# Designing a minibinder against a Ruminobacter DUF416 protein

The target is a DUF416 domain-containing protein from Ruminobacter, and the sequence used may represent just one domain. The site combines several helices with neighbouring loops, including the chain's C-terminal stretch, and presents both nonpolar and charged side chains.

Target sequence: MAIFGEKFYKMLNELKPWQQSLFALTLAHRQSPNFLLFAEVTEDHEAKKDFQNILNTMWEFHTDKENHINLENLLETLEKHIPDIDDDSPYGAYPALDACISLSQSINAIVNHFGEEAEHASSASICTVAKYLEFTEDAVYEDEELYDKQLIVEEMDYQINLLDRISKATRSPEFTNALRKECEELGCSNIGICID

Starting minibinder, 92 residues: RSRSRTKFRVAGGPPGESRRLIALLWVLFGVPEPKSDDDDDLREAVRSIVNALERFEGVDPAEILREAIAFLKRNRPDVSPRFIELLEEALR

This is the structural model for those sequences.
């Protein structure tokens, strides 16, 4: 979902692989309560554990240069838990899928670096908010109608600030740890699901 | 407990509306539609809804279930009347 202007996406796509990975990871962490709630209510204990472990491991990847981390194994593990959406899927499968997309793009930015991983994570996070609004308001919205929705404005502002910070950052454990700590302190997702 | 259950809560927002919308999301978020109009399938779906409500702190399950029933009546006229009856029985 291309809700931003072309300049924003150009800046995302020009980010280096580590920057795209970190942008997507931060969004995935913010989306994580959506996935964890879905895993919890469907009693998928393995999915809950694996998602948390992959998230933590990607933060460690960005803070610890010695990296004996097998990112391809992480991606394989994540893929086992991506919701398979069909006609019978509950609503919650959709934000859970979007969280998996963002986390997979964080990994792919390092492993494959196709060049649009941050854009795909950005779109997944916006899509979750847009679908949430359509679901709860029983509506279908054009992009222009979304711009004045409070949750859309908040998500867009979050991503603009995140891009600005990452684009200006020097690669460092300190910067990565600051982002991680902010995610942990917020504890709330892009649709208002919080974990203590 | 080795398998601790995660507790969730709803971020602040307009009073009443945020709680109502998130609680409806909760009721519908993790609960598949009943597989059929068979009474066992309908009861299983109701049980799943009630269990999902346990996951939220600061939520009155009866009030949320009442809102879910009203939402279904308003927005899902295709839903079995028997399913609505079973949801209403769960309030009692």
């Amino acid at each position: 979902m291309a809700i931003f202007g072309e300049k924003f996406y150009k800046m995302l796509n020009e980010l280096k692989p580590w920057q795209q990975s970190l942008f997507a990871l931060t969004l995935a962490h913010r989306q994580s309560p959506n996935f964890l709630l879905f895993a919890e209510v469907t009693e998928d204990h393995e999915a809950k554990k694996d998602f948390q472990n992959i998230l933590n491991t990607m933060w460690e990847f960005h803070t610890d240069k010695e990296n004996h981390i097998n990112l391809e194994n992480l991606l394989e593990t994540l893929e086992k838990h991506i919701p398979d959406i069909d006609d019978d899927s509950p609503y919650g499968a959709y934000p859970a899928l979007d969280a998996c997309i963002s986390l997979s793009q964080s990994i792919n930015a390092i492993v494959n670096h196709f060049g649009e991983e941050a854009e795909h994570a950005s779109s997944a996070s916006i899509c979750t908010v847009a679908k949430y609004l359509e679901f709860t308001e029983d509506a279908v919205y054009e992009d222009e109608e979304l711009y004045d929705k409070q949750l859309i404005v908040e998500e867009m502002d979050y991503q603009i600030n995140l891009l600005d910070r990452i684009s200006k950052a020097t690669r460092s454990p300190e910067f990565t740890n600051a982002l991680r700590k902010e995610c942990e302190e917020l504890g709330c997702s892009n649709i208002g699901i919080c974990i203590d | 407990r080795s398998r601790s259950r995660t507790k969730f809560r709803v971020a602040g927002g307009p009073p009443g509306e945020s709680r109502r919308l998130i609680a409806l999301l909760w009721v519908l978020f993790g609960v598949p539609e009943p597989k059929s109009d068979d009474d066992d399938d309908l009861r299983e779906a109701v049980r799943s809804i009630v269990n999902a409500l346990e996951r939220f702190e600061g939520v009155d399950p009866a009030e949320i279930l009442r809102e879910a029933i009203a939402f279904l009546k308003r927005n899902r006229p295709d839903v079995s009347p028997r399913f609505i009856e079973l949801l209403e029985e769960a309030l009692r």

All structures and binding effects described here are computed, not measured. Each design adds substitutions to the template, meaning the best binder so far, and is compared with it. The first template is the starting sequence, which has no reliably predicted binding position.

## Design 1

R9→M in a binder loop and L21→M in helix 1 give a predicted loss. The first removes a positive charge, and the second exchanges a branched nonpolar side chain for a flexible one. Neither design docks convincingly, so contacts cannot explain the difference.

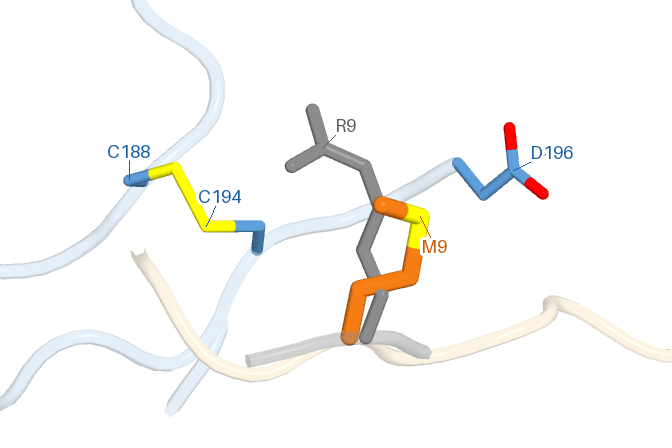
R9→M near target C188, C194 and D196, with the old side chain gray, the new one orange and target residues blue. Throughout, dashed lines are the polar contacts of just the one model drawn; the text goes by what most predictions agree on, which may be fewer bonds.

## Design 2

With R9→Q in the loop and R55→E in helix 2, the modelled interaction gets weaker. The binder becomes more negative, which may suit this acidic target poorly, but its placement is still too uncertain to tell.

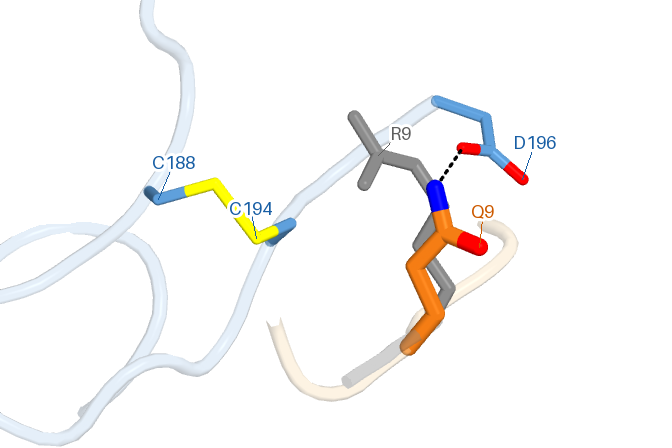
R9→Q with target C188, C194 and D196.

## Design 3

L28→G in helix 1, together with I64→V and N75→R in helix 3, brings a predicted gain. The binder now adopts a credible position. Its R75 lies against target D138, forms a salt bridge with it and hydrogen-bonds to the backbone of target F135. Arginine offers reach and charge that asparagine lacks. Binder G28 and V64 make no consistent contact here, though they may still contribute. All three substitutions enter the template.

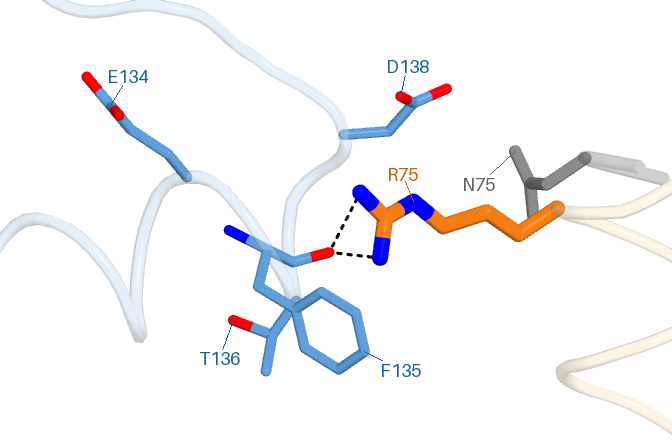
N75→R with target E134, F135, T136 and D138.

## Design 4

Combining A11→R in the loop, I49→V in helix 2 and R74→E in helix 3 makes the modelled interaction stronger. Binder A11 already rests on target G192 and shares a backbone hydrogen bond with it. Arginine keeps both contacts and adds a salt bridge to target E154. This is the likeliest source of the gain, since binder positions 49 and 74 have no lasting contact before or after. All three are carried forward.

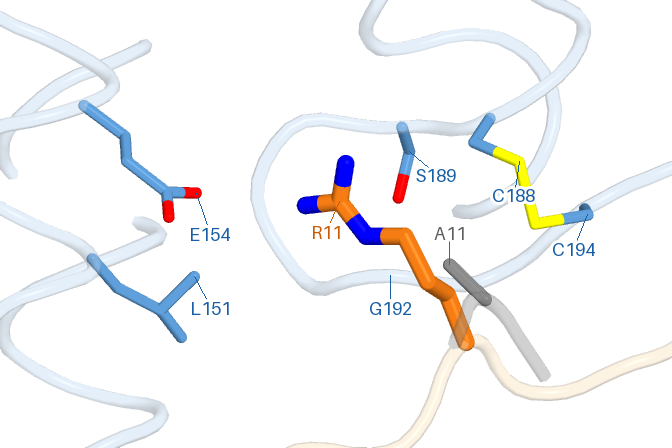
A11→R with target residues including L151, E154, G192 and C194.

## Design 5

The loop substitutions T6→P, F8→M and R9→K produce a predicted loss. Proline lacks the hydroxyl of binder T6, and both the hydrogen bond to target K48 and the packing on I195 disappear. Binder F8 lies across target L36, L37, E40, I193 and I195, whereas methionine misses L36 and I193.

Lysine preserves the charge of binder R9, yet loses its backbone hydrogen bond to target C194 and its salt bridge to D196. Binder R11 also lets go of target E154, suggesting that the whole loop sits less well.

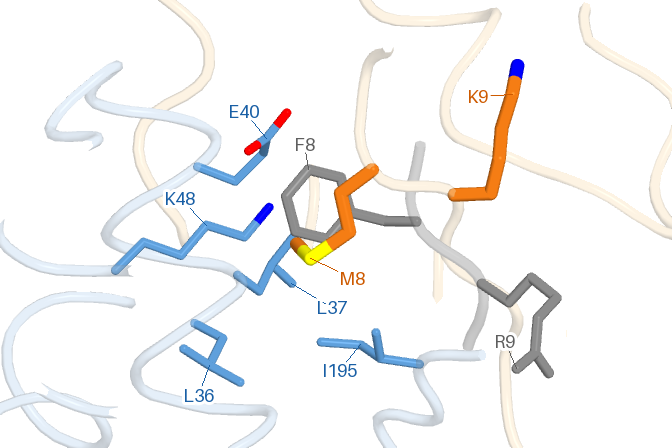
F8→M and R9→K, with the old binder overlaid on the new pose, near target L36, L37, E40, K48 and I195.

## Design 6

L24→I in helix 1 and A52→V in helix 2 leave the modelled interaction essentially unchanged. Binder residue 24 stays against target T136 and now also meets F135, while binder residue 52 stays against target V41. Both spots seem to tolerate a modest change in nonpolar shape, and the template stays as it is.

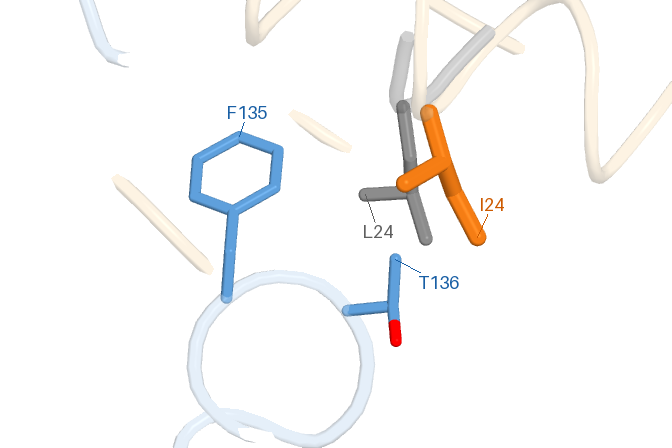
L24→I with target F135 and T136.

## Design 7

A predicted loss follows from T6→H, R9→W and G30→Y, all in binder loops. Histidine trades the threonine's hydrogen bond with target K48 for one with D196. Tryptophan keeps the backbone bond to target C194 and packs against C194, I195 and D196, but cannot replace arginine's salt bridge. Tyrosine only grazes the target.

New backbone hydrogen bonds appear nearby, while binder F8 loses target I193. The added bulk and bonds apparently fail to make up for what is displaced.

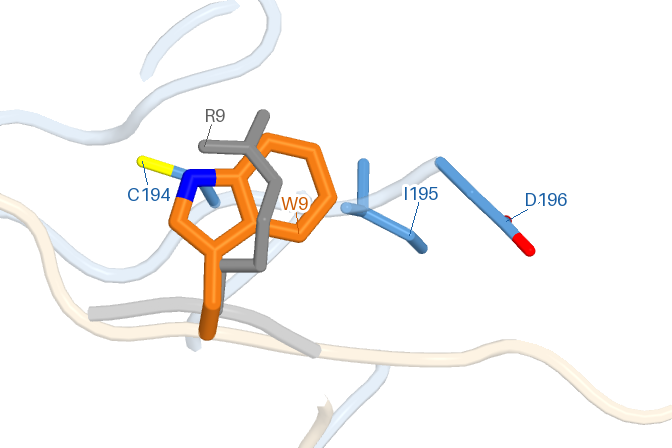
R9→W with target C194, I195 and D196.

## Design 8

With F8→T and R76→N in loops and R55→E in helix 2, the modelled interaction gets much weaker. The binder no longer docks reliably. Threonine is probably too small to cover the patch around target L37 and I195 as phenylalanine does. Binder R55 forms a salt bridge with target E40 in the template, so glutamate there would replace attraction with repulsion. Either change could be responsible, while binder R76 has no regular contact to lose.

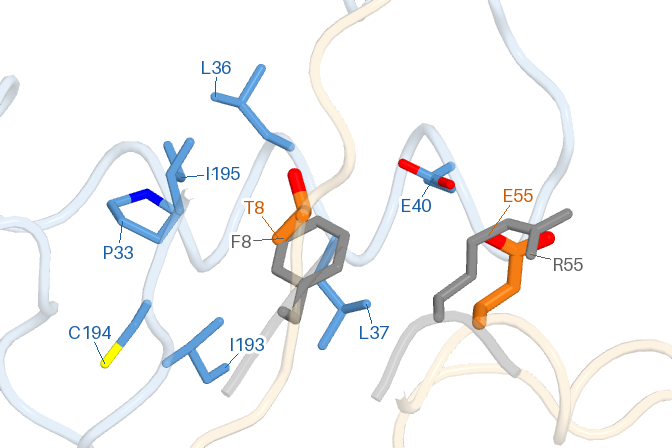
F8→T and R55→E with target residues including L36, L37, E40, I193 and I195.

## Design 9

R9→I and R11→S, both in the binder loop, result in a predicted loss. The backbone hydrogen bonds to target C194 and G192 survive, but the salt bridges to D196 and E154 vanish, as does some packing. Main-chain pairing persists without these arginines, so their side chains probably supply something extra, most obviously charge.

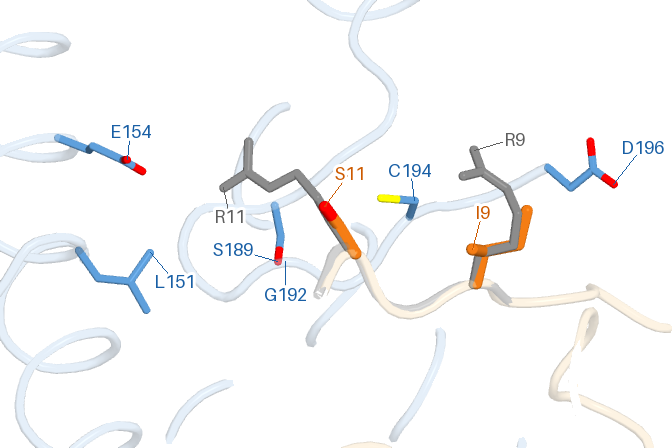
R9→I and R11→S with target residues including E154, G192, C194 and D196.

## Design 10

The modelled interaction weakens with L21→M and G28→V in helix 1 and R75→F in helix 3. In the current template, binder G28 makes backbone hydrogen bonds with target Y91 and G92. These are absent with valine, perhaps because its branched side chain prevents a close approach. Phenylalanine loses the arginine's bonds to target F135 and D138, and methionine gives up the leucine's faint contact with target Y132 and T136.

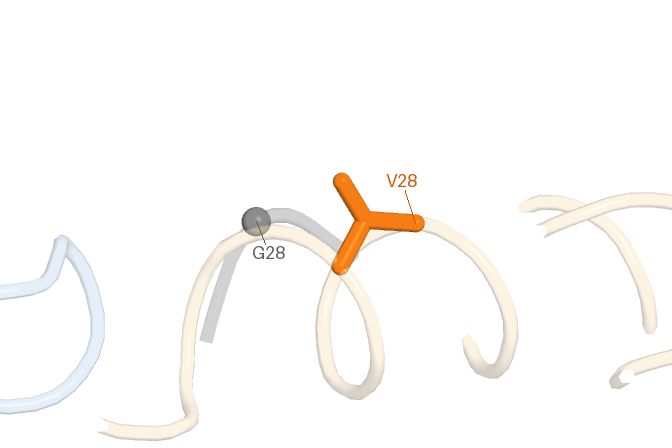
G28→V, with the old binder overlaid on the new pose and no target residue close enough to draw.

## Design 11

F29→V in helix 1 and R75→Y in helix 3 cause a large predicted loss. No dependable docking position remains. In the template, binder F29 nestles among target L37, F38, Y91, G92, P95 and I193, a space that short, branched valine may fit poorly. Tyrosine also removes the positive charge facing target D138. The two effects cannot be separated.

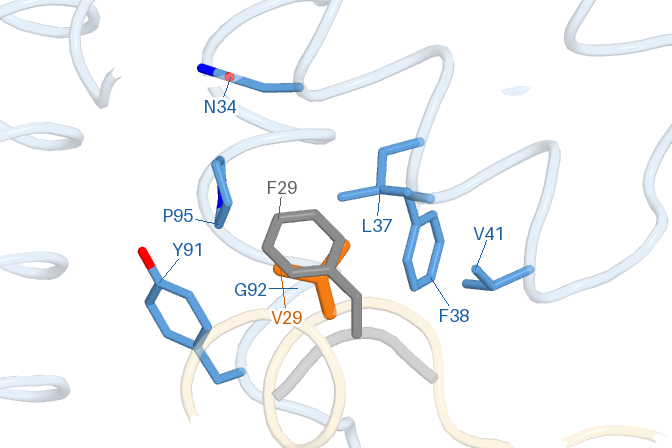
F29→V, with the variant overlaid on the earlier pose, near target residues including L37, F38, Y91 and P95.

## Design 12

Two helix 2 substitutions, D41→E and R55→V, yield a predicted gain. Valine gives up the salt bridge to target E40 but still packs against that residue, and binder L21 settles onto target T136. Binder residue 41 makes no persistent contact in either form. The contacts do not clearly explain the gain, but this salt bridge is evidently dispensable. Both substitutions join the template.

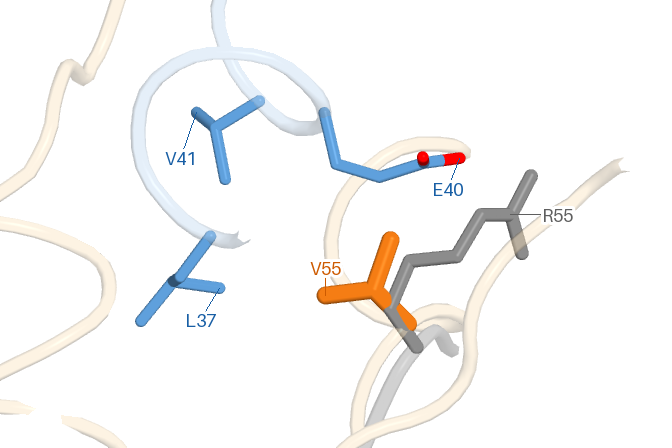
R55→V with target L37, E40 and V41.

## Design 13

When R9→S in the loop accompanies G28→V in helix 1, the modelled interaction gets weaker. Serine retains the backbone bond to target C194 but loses the salt bridge to D196. Valine again lacks glycine's backbone bonds to target Y91 and G92. Neighbouring binder F29 picks up a backbone bond to Y91 but slips off target L37, F38 and G92, consistent with a locally displaced helix.

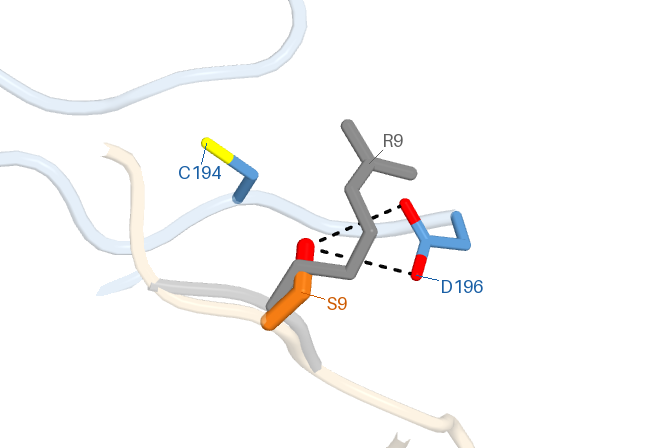
R9→S with target C194 and D196.

## Design 14

R1→S at the binder's N-terminus and F29→Q in helix 1 make the modelled interaction stronger. Binder residue 1 has no regular contact either way. Glutamine keeps the packing on target L37 and F38 and adds V41, while leaving Y91, G92, P95 and I193. An aromatic ring is therefore not required here. A long, flexible side chain may fit more comfortably, although the contacts alone do not account for the gain. Both substitutions are kept.

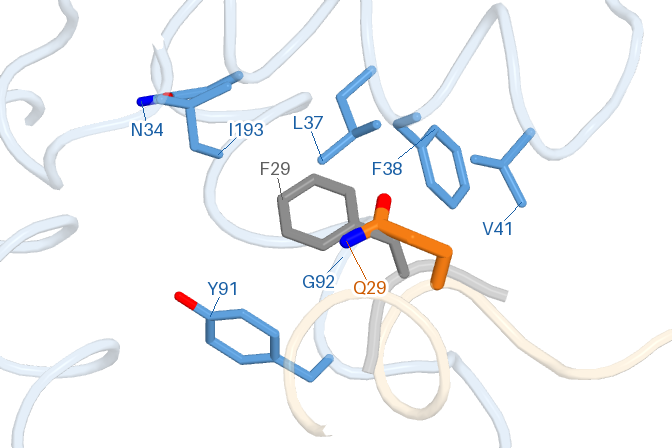
F29→Q with target residues including L37, F38, V41 and Y91.

## Design 15

The loop substitutions P14→S and G30→L give a predicted gain. Binder residue 14 has no sustained contact before or after, and leucine, like the glycine it replaces, only brushes target P90. Altered loop flexibility might matter, but the contacts offer no explanation. This design becomes the template.

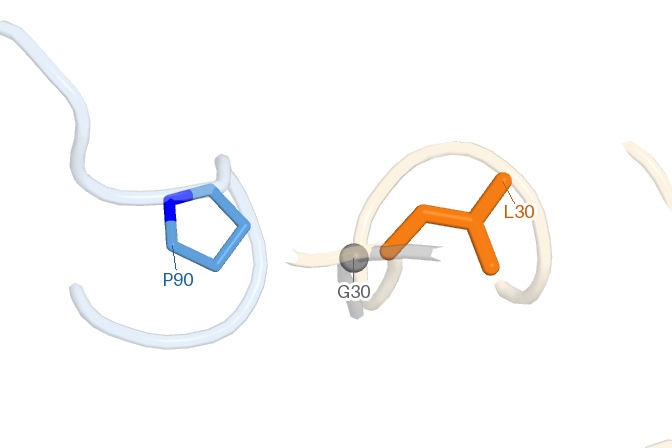
G30→L with target P90.

## Design 16

S36→E in a loop, with E44→R and N51→D in helix 2, leads to a large predicted loss. None of these binder positions consistently touches the target, before or after. Elsewhere, binder G28 loses its backbone bonds to target Y91 and G92, and binder Q29 shifts from target L37 toward F38 and P90. The altered charges may act indirectly by repositioning helix 1.

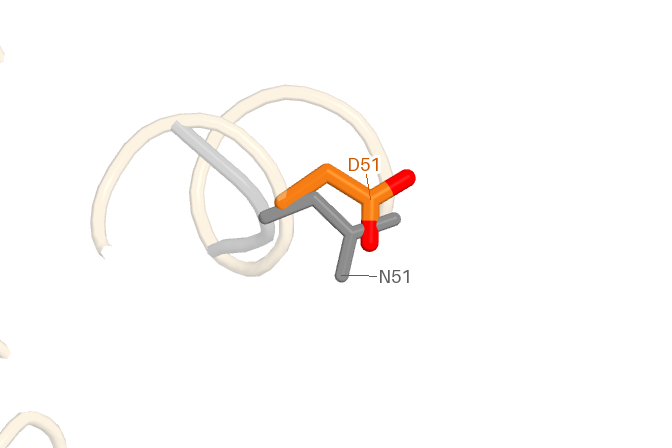
N51→D, with no target residue close enough to draw.

## Design 17

With F8→Q in the loop and L21→Q in helix 1, the modelled interaction becomes far weaker. The binder's placement is again uncertain. Polar glutamines replace the ring that covers target L36, L37, I193 and I195 and the leucine that rests on target T136. Losing nonpolar packing is a plausible cause, particularly at the more extensively engaged position 8.

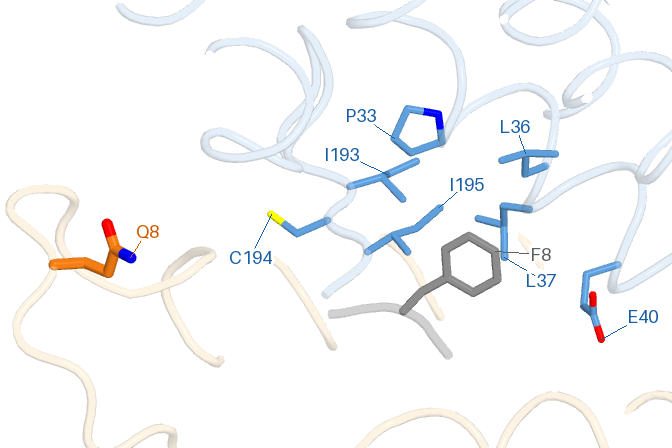
F8→Q, with the variant overlaid on the earlier pose, near target residues including L36, L37, I193 and I195.

## What the predictions favor

Design 15 is the best overall, with a confidently modelled interface and a large predicted gain over the start.

Final sequence: SSRSRTKFRVRGGSPGESRRLIALLWVGQLVPEPKSDDDDELREAVRSVVNALEVFEGVDPAEVLREAIAFLKERRPDVSPRFIELLEEALR

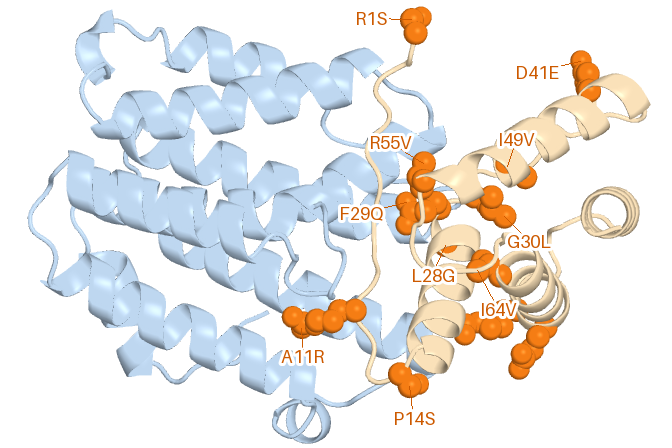
The final complex, with the target pale blue, the binder pale orange and side chains that differ from the start as orange spheres.

Because substitutions always come in groups, individual preferences remain inferences. The predictions favor a binder loop that pairs its backbone with target G192 and C194. Within that loop, F8 covers the nonpolar patch of target L36, L37, I193 and I195, and T6 hydrogen-bonds to target K48. Arginines at binder positions 5, 9 and 11 meet target E40, D196 and E154, respectively. Another, at 75, reaches target D138 and the F135 backbone.

Along binder helix 1, L21 and L24 rest on target T136, and L25 on target Y132 and I193. Glycine is favored at binder position 28, where the backbone meets target Y91 and G92. Binder Q29 and A52 pack on target V41, and uncharged V55 suffices against target E40.

The predictions argue against smaller or polar replacements for binder F8, replacing R9 even with lysine, valine at 28 or 29, aromatic residues at 75 and glutamate at 55. Charge changes away from the interface also deserve caution. Binder E57 and E74 still sit near the like charges of target D196 and D138, and whether relieving that would help is untested.